# Substitutions in a minibinder against an Immunity MXAN-0049 domain protein

The target is an Immunity MXAN-0049 protein domain-containing protein from an unclassified Variovorax.

Target sequence: MNFQYWGGVSLADQYPSLEFDVSDSPDSPRGLVDFMRSLHIDIVSRKLAAALQLVGAEVELFPVAVSYNGSKFDGQQFFALNSLMRPRALDLRKSDVDLDEELGDVLVARKIVLDESGIANLNWLVVDELNKIAVSAKVIDAISLSGCTGCAFSEPGSISR

Starting binder: MSPYAFLYYGADRSVSVSIVVMNQGKKKTVRITATYNADDPDDVRYSPEGENVKRAKKKGKQLIITFVDDDGNESDVHIPLN

Modelled complex:
């Protein structure tokens, strides 16, 4: 199967059932959070999924099974999240970057400026040049008001993480 | 000031997922454990498990999974990464 998650293409009729095991140190267990990184697609809680749907974020959500340190987790439903939008979203005139000649991906970023007018109608997108999720203020507010954990935000002008 | 922010992960853990891939015309199940570094999101270790799986290595935006058959011939499968 060709995995094209975050490709800007709907997977509604093709998404396989997936199972994830999230683990941490037995000496310092932290539990599950509402937004979790995965190999090829992100995992979101029901609470985060609902917040994103309410504000019309451009995502698809697919039920997945999650276990924690080898034990099935029955506390709530989790979802794999697919982004429906993956535009070229950098303002290259104002950004200071080195691009890959063939793919146009950012190799070095000294200053990142988003093409805000070009993406103004989007609430959730993958910035194609960076392979990073960008979200609108509306989404940020929805995440904050819902009390979701596991989300971190940075200003686009920051150079690294 | 931009009305947008980058969203990233506030807590890093090891996450294992079993995926089904096509290799040499056959479906193969590979369990991949990704171990993330909270201080450096680009520093990720990938540990594959599965029949005839030799290694998994990041190259750009992809994970390359290498299988080896009984004759020692290698073949690769490419998985897009987040």
């Amino acid at each position: 199967m060709n995995f094209q998650y975050w490709g800007g293409v709907s997977l509604a009729d093709q998404y396989p059932s997936l199972e994830f095991d999230v683990s941490d140190s037995p000496d310092s267990p932290r539990g599950l959070v509402d937004f979790m990184r995965s190999l090829h697609i992100d995992i979101v809680s029901r609470k985060l999924a609902a917040a994103l749907q309410l504000v019309g974020a451009e995502v698809e959500l697919f039920p997945v099974a999650v276990s924690y340190n080898g034990s099935k987790f029955d506390g709530q439903q989790f979802f794999a999240l697919n982004s429906l939008m993956r535009p070229r979203a950098l303002d290259l005139r104002k950004s200071d970057v080195d691009l890959d000649e063939e793919l146009g991906d950012v190799l070095v970023a000294r200053k990142i400026v988003l093409d805000e007018s070009g993406i103004a109608n989007l609430n959730w997108l993958v910035v194609d040049e960076l392979n990073k999720i960008a979200v609108s203020a509306k989404v940020i507010d929805a995440i904050s008001l819902s009390g979701c954990t596991g989300c971190a935000f940075s200003e686009p002008g920051s150079i690294s993480r | 000031m931009s009305p947008y922010a980058f969203l990233y992960y506030g807590a890093d853990r090891s996450v294992s997922v079993s995926i089904v891939v096509m290799n040499q015309g056959k479906k193969k199940t590979v369990r991949i454990t990704a171990t993330y570094n909270a201080d450096d999101p680009d520093d990720v270790r990938y540990s594959p498990e599965g029949e005839n799986v030799k290694r998994a290595k990041k190259k750009g935006k992809q994970l390359i999974i290498t299988f080896v058959d009984d004759d020692g011939n290698e073949s690769d499968v490419h998985i897009p990464l987040n």

All structures and binding effects here are model predictions, and experiments might show something different.

## Y8->V/L81->Y

Binder Y8, in the first strand, pairs its backbone with target A152 and lies against A152, F153 and S154. L81, in the binder's tail, touches target L39. I'd call Y8->V/L81->Y neutral for predicted binding, so the starting design stays. V8 keeps the pairing but touches only A152, and Y81 still meets L39. The backbone at position 8 may matter more than the ring.

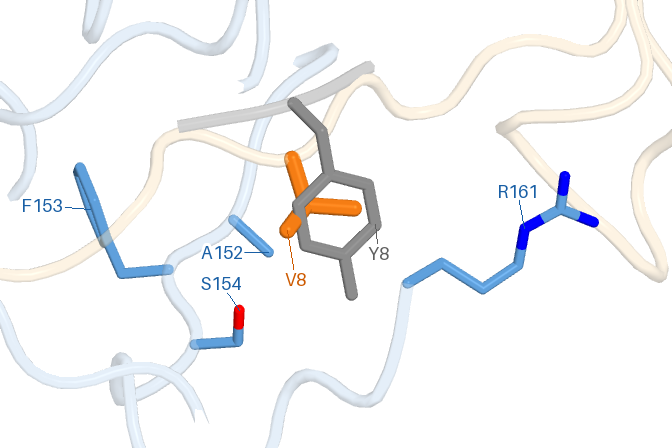
Y8->V beside target A152, F153, S154 and R161, with the old side chain gray, the new one orange and target residues blue. Each close-up shows one of several predicted models, with close polar atoms joined by dashes; the discussion ignores those that don't recur across predictions.

## A5->R

Binder A5, also in the first strand, pairs with target V135 and touches F153. Should A5->R be made, recognition of the target is predicted to continue about unaltered, and it is not kept. Arginine preserves the pairing and extends to target I140, S154 and E155, without a salt bridge. Binder S2 and P3 lose some contact, possibly offsetting that reach.

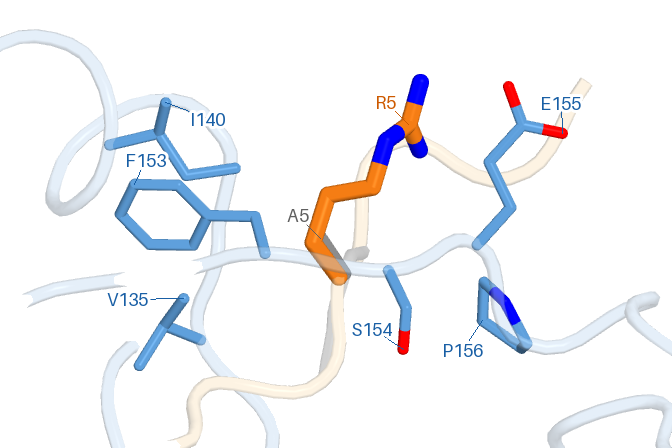
A5->R with target V135, I140, F153, S154, E155 and P156.

## M22->F/I32->M/P41->A

Binder M22 has no steady target contact, and I32, in the third strand, touches target L39. Loop residue P41 meets target R161 and hydrogen-bonds through its backbone to R37. Carrying M22->F/I32->M/P41->A, the binder is expected to bind like the best design so far, which stays. F22 remains off the interface, M32 supplies another nonpolar surface for L39, and A41 loses the proline's contacts. Those appear dispensable, though the substitutions could mask one another.

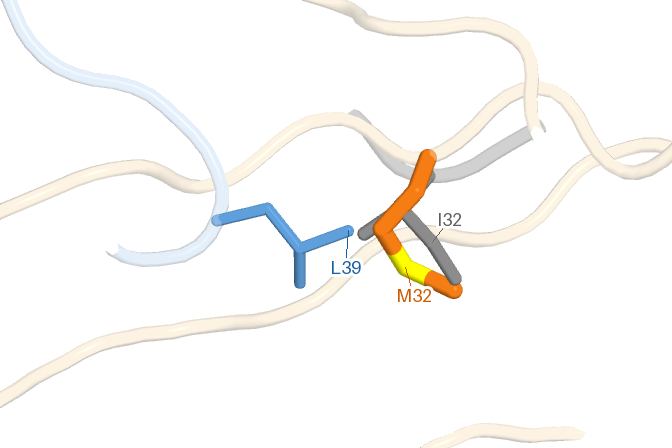
I32->M next to target L39.

## M22->Y/R31->S

Binder M22 lies outside the interface, while R31, in the third strand, forms a salt bridge with target D21. I'd call M22->Y/R31->S a predicted loser for binding, and it is dropped. Neither new residue holds a target contact, and binder R13 loses touch with target V22. The missing salt bridge may contribute, but its effect cannot be separated from that of the tyrosine.

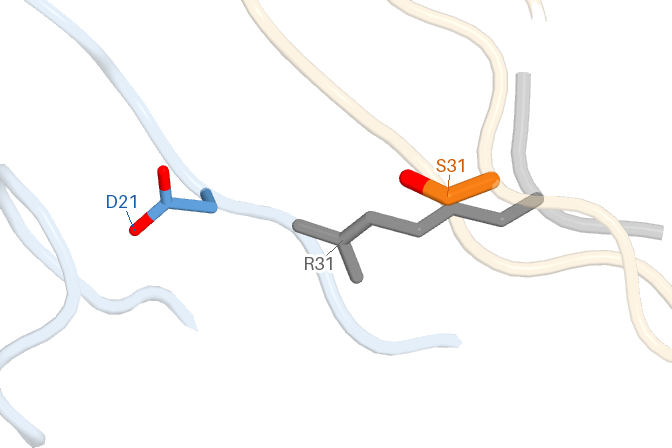
R31->S near target D21.

## S16->E

Binder S16, in the second strand, pairs its backbone with target D21. Should S16->E be made, recognition is predicted to improve, and this becomes the best design so far. E16 keeps the pairing, and binder Y36 gains contact with target S38. Yet the glutamate sits near the like charge of D21, and binder R31 loses its salt bridge there. The contacts don't explain the gain, though they suggest that bridge is not essential.

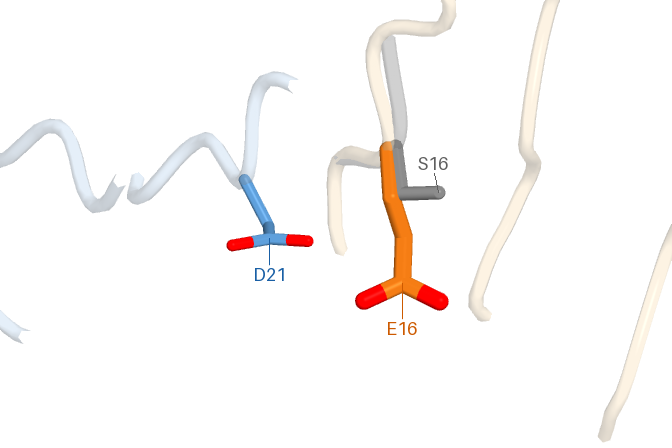
S16->E alongside target D21.

## F6->L/Q62->H

Binder F6 pairs with target S154 from the first strand, and its ring meets I112, L114, L130, K132, A134, P156 and I159. Q62, in the sixth strand, has no steady target contact. Carrying F6->L/Q62->H, the binder is predicted to bind better than the best design so far, and both substitutions go forward. L6 keeps the pairing and touches just A134, P156 and I159. H62 grazes target W6, which also gains a hydrogen bond from the backbone of binder L81. A smaller hydrophobe may sit more comfortably at position 6, but either substitution could be responsible.

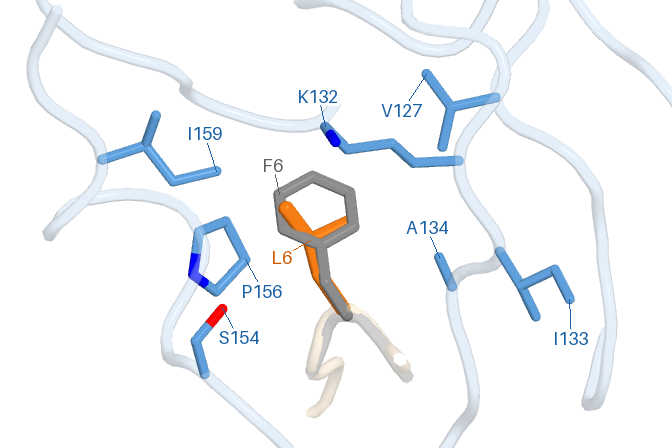
F6->L among target V127, K132, I133, A134, S154, P156 and I159.

## K59->R

Binder K59, in the fifth strand, makes no lasting target contact at this stage. I'd call K59->R a loser for modelled binding, so lysine stays. The arginine forms a salt bridge with target E102, which leaves the decline unexplained. An exposed charge pair competes with water and need not be a net gain.

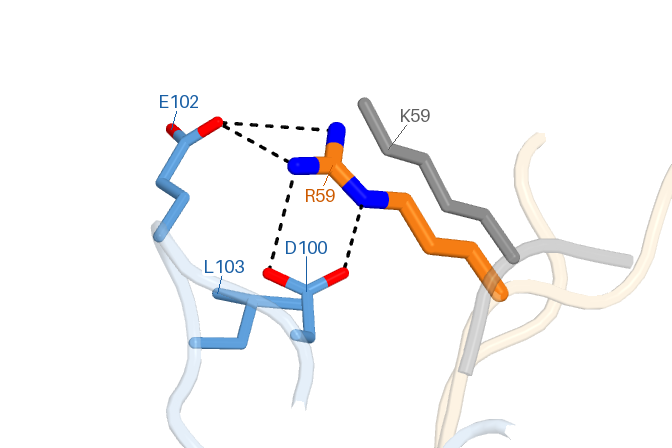
K59->R with target D100, E102 and L103, the old binder laid onto the new pose.

## L81->A

In the binder's tail, L81 rests against target L39 and hydrogen-bonds through its backbone to target W6. Should L81->A be made, recognition is expected to improve, and the alanine is carried forward. A81 keeps the bond to W6 and adds a backbone bond to target N131. Binder L63 now touches L39, while binder Y46 leaves it. A small side chain probably lets the tail settle where its backbone can bond, an opening the earlier tyrosine would not offer.

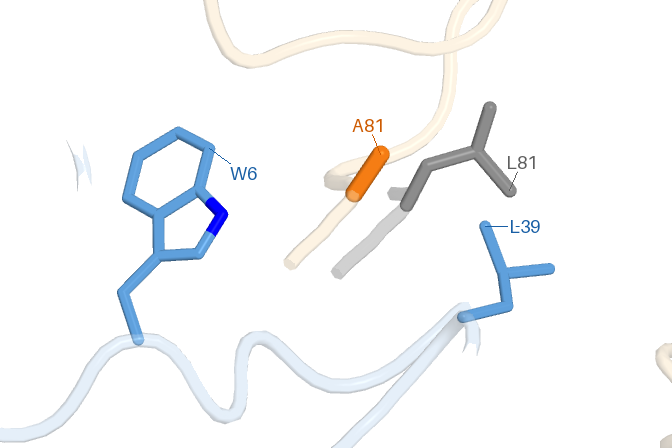
L81->A with target W6 and L39.

## V17->A

Binder V17, in the second strand, nestles against target F20, L39 and H40. Carrying V17->A, the binder is predicted to bind worse than the best design so far, so valine remains. A17 holds none of those contacts. Binder L63 also loses L39, and binder A81 its bond to target W6. A methyl group is likely too short to fill this largely nonpolar site.

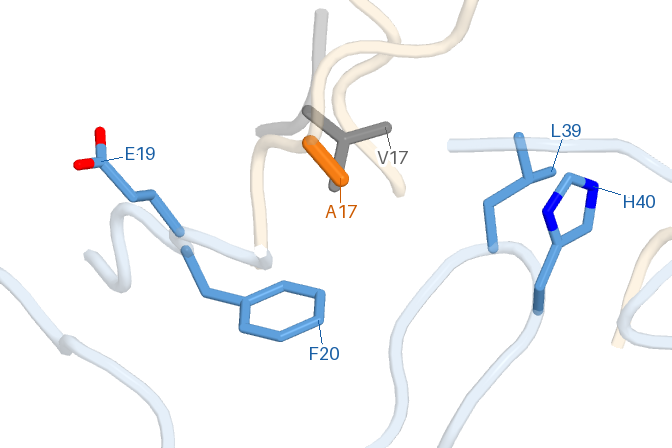
V17->A facing target E19, F20, L39 and H40.

## A5->Q

Binder A5 still pairs with target V135 and touches F153. I'd call A5->Q a predicted loser for binding, and it is set aside. Q5 retains both interactions and reaches target I140 and S154. Placing an amide by nonpolar residues may carry a cost, but the similarly placed arginine is neutral in an earlier background, so the reason is uncertain. Neither longer side chain turns extra contact into a predicted gain.

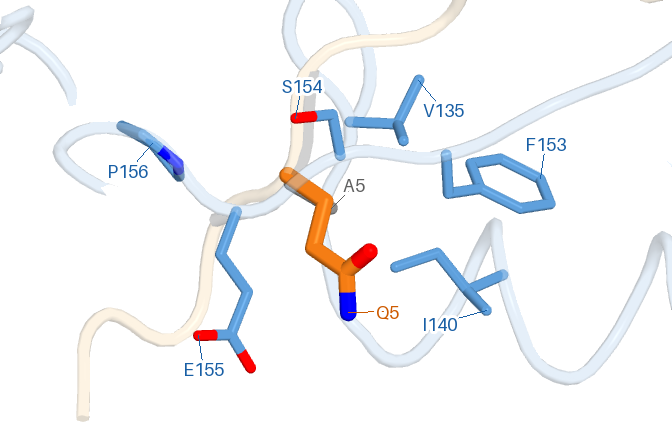
A5->Q with target V135, I140, F153, S154, E155 and P156.

## S14->Y/D39->Y

Binder S14, in the second strand, pairs with target S23, while binder D39 sits in a loop without steady target contact. Should S14->Y/D39->Y be made, predicted recognition deteriorates sharply, and neither is kept. Y14 maintains the pairing and leans on S23, and Y39 stays off the target. Binder R13 loses its packing against target R30, binder V17 loses target H40, and binder A81 its bond to target W6. Bulk at position 14 might disturb the strand, though the substitution at 39 could also be the cause.

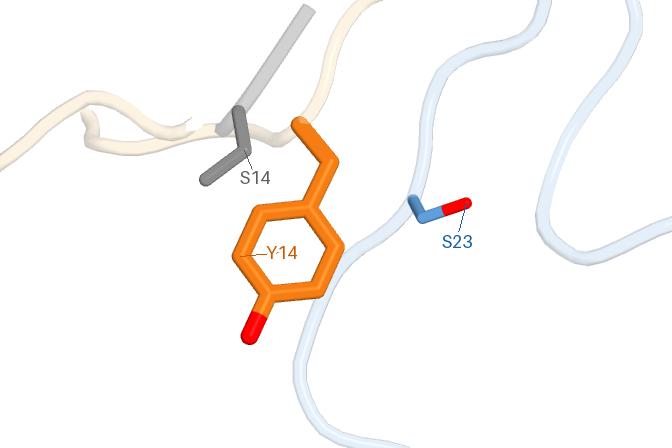
S14->Y beside target S23.

## R13->Y

Binder R13, in the second strand, forms a salt bridge with target D24, bonds to the G31 backbone, and touches V22 and the like-charged R30. Carrying R13->Y, the binder is expected to bind like the best design so far, so arginine stays. Y13 instead lies against target M36 and bonds to the R37 backbone, while binder Y9 loses target F35 and M36. This looks like an even trade, with a repulsion removed along with a salt bridge.

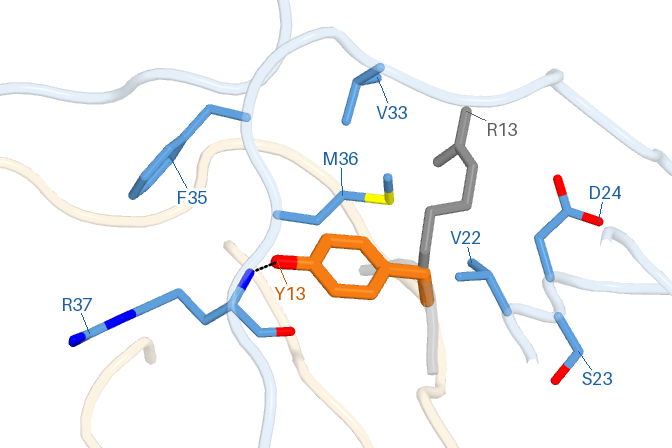
R13->Y with target V22, S23, D24, V33, F35, M36 and R37.

## D12->R

Binder D12, in the loop between the first two strands, only brushes target R30. I'd call D12->R a heavy loser for predicted binding, and it is discarded. R12 makes a backbone hydrogen bond to target S28, while binder R13 leaves target R30 and binder V17 loses target H40. Swapping a negative charge for a positive one near R30, with another arginine next door, plausibly unsettles the loop.

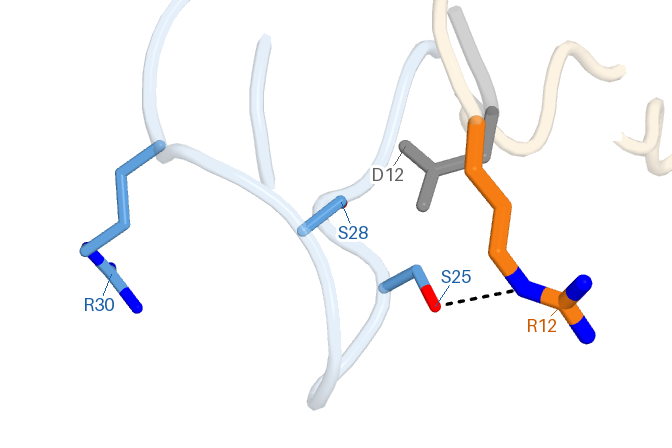
D12->R near target S25, S28 and R30.

## M1->Q/P3->L/R13->Y

At the binder's N-terminus, M1 grazes target E155 and P3 rests on target E116. Binder R13 still bridges to target D24, close to R30. Should M1->Q/P3->L/R13->Y be made, recognition is predicted to improve, and all three go forward. Q1 stays marginal, L3 hydrogen-bonds through its backbone to E116, and Y13 again meets target M36 and R37. Since R13->Y alone is neutral, the gain probably involves the N-terminal substitutions, alone or together with the tyrosine. Replacing proline frees a backbone NH, which could account for the new bond.

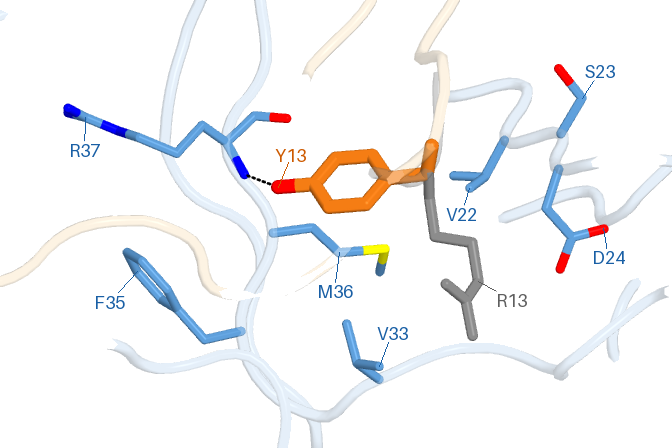
R13->Y with target V22, S23, D24, V33, F35, M36 and R37.

## L7->M/Y9->N/Y13->F

Binder L7 pairs with target I133 and sits among F35, W124, I133, V135, C151 and F153. Binder Y9 touches target R37, and Y13 touches M36 and bonds to the R37 backbone. Carrying L7->M/Y9->N/Y13->F, the binder is predicted to bind worse than the best design so far, which stands. The pose shifts, with M7 now pairing with target A152 and N9 with G150. F13, lacking the hydroxyl, lies among target V22, D24, L32, V33 and M36. The first strand seems to slip out of register and abandon the leucine's pocket, though no single substitution can be blamed.

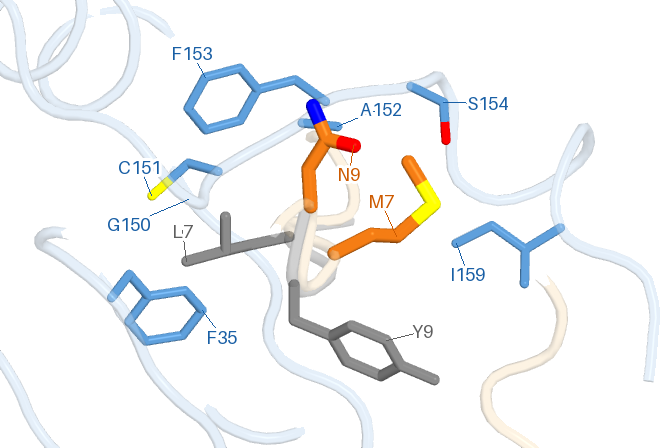
L7->M and Y9->N with target F35, G150, C151, A152, F153, S154 and I159.

## I32->V

Binder I32 touches target L39 from the third strand. I'd call I32->V neutral for predicted binding, and isoleucine stays. The shorter valine still reaches L39, as methionine does in the earlier variant. This position seems to accept nonpolar side chains of several shapes.

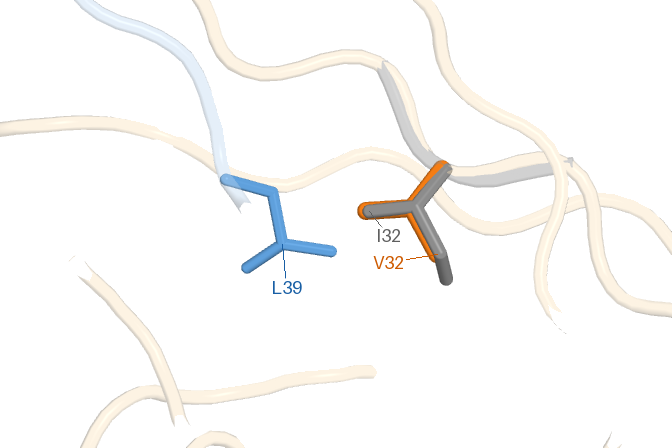
I32->V next to target L39.

## S18->A

Binder S18, in the second strand, has only a glancing contact with target H40. Should S18->A be made, modelled recognition continues about unaltered, so serine is retained. A18 is just as peripheral, suggesting that the hydroxyl contributes little. Binder H62 and A81 lose contacts with target W6 at no evident cost.

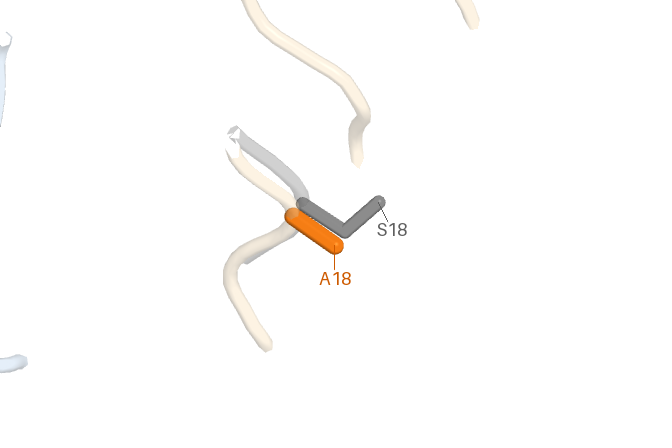
S18->A, with no target residue near enough to be drawn.

## L7->K/S14->L/K27->M

Binder L7 fills the pocket around target F35, W124 and F153, S14 pairs with target S23, and K27, in the third strand, has no steady target contact. Carrying L7->K/S14->L/K27->M, the binder is expected to bind worse than the best design so far, and the variant is dropped. The pose shifts, and K7 leaves the pocket to pair with target A152, touch S154 and bond to the S158 backbone. L14 keeps its pairing and touches target S25, while M27 stays clear. A charge suits the nonpolar pocket poorly, but the uncharged methionine variant slips similarly, so leucine's shape may matter too. The accompanying substitutions leave this unproven.

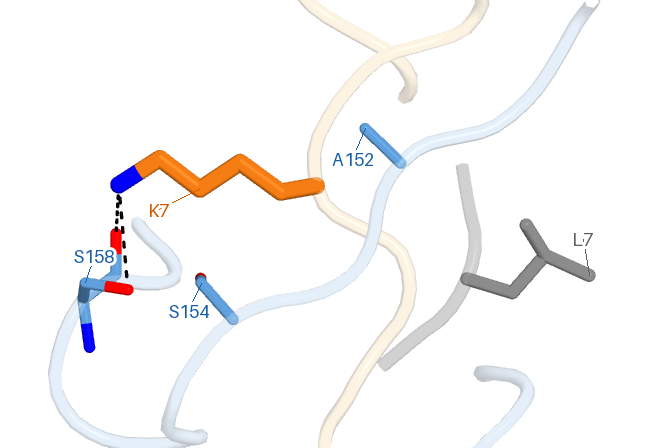
L7->K with target A152, S154 and S158, the old binder laid onto the new pose.

## The resulting design

The overall best carries M1->Q/P3->L/F6->L/R13->Y/S16->E/Q62->H/L81->A. It is predicted to bind far better than the starting design, with a confidently modelled interface.

Final binder: QSLYALLYYGADYSVEVSIVVMNQGKKKTVRITATYNADDPDDVRYSPEGENVKRAKKKGKHLIITFVDDDGNESDVHIPAN

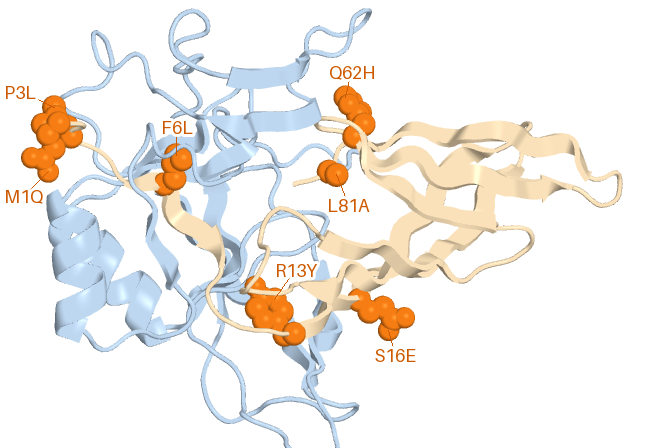
The whole final complex, with the target pale blue, the binder pale orange and side chains that differ from the start as orange spheres.

## What this target wants from a binder

The predictions favor two binder strands paired backbone to backbone with the target. Binder positions 5 to 8 run between target I133 and V135 on one side and A152 and S154 on the other, while positions 14 and 16 pair with target S23 and D21.

Nonpolar side chains appear to anchor this frame. The models favor leucine at binder 7 for the pocket around target F35, W124 and F153, and valine over alanine at 17 against target F20, L39 and H40. Binder 32 accepts several hydrophobes against target L39. Binder Y4, never varied, both touches and hydrogen-bonds to target I119 and L122.

Alanine suffices at binder 5 and is favored at 81, where the backbone bonds to target W6 and N131. Glutamate is favored at 16, for unclear reasons. Leucines at 3 and 6 and histidine at 62 belong to improved variants without being tested alone, and 13 takes arginine or tyrosine.

The predictions argue against arginine at binder 12, near target R30, and against arginine at 59 or glutamine at 5. More tentatively, they disfavor replacing binder L7 or enlarging binder S14. Added contacts or a new salt bridge do not by themselves bring better predicted binding.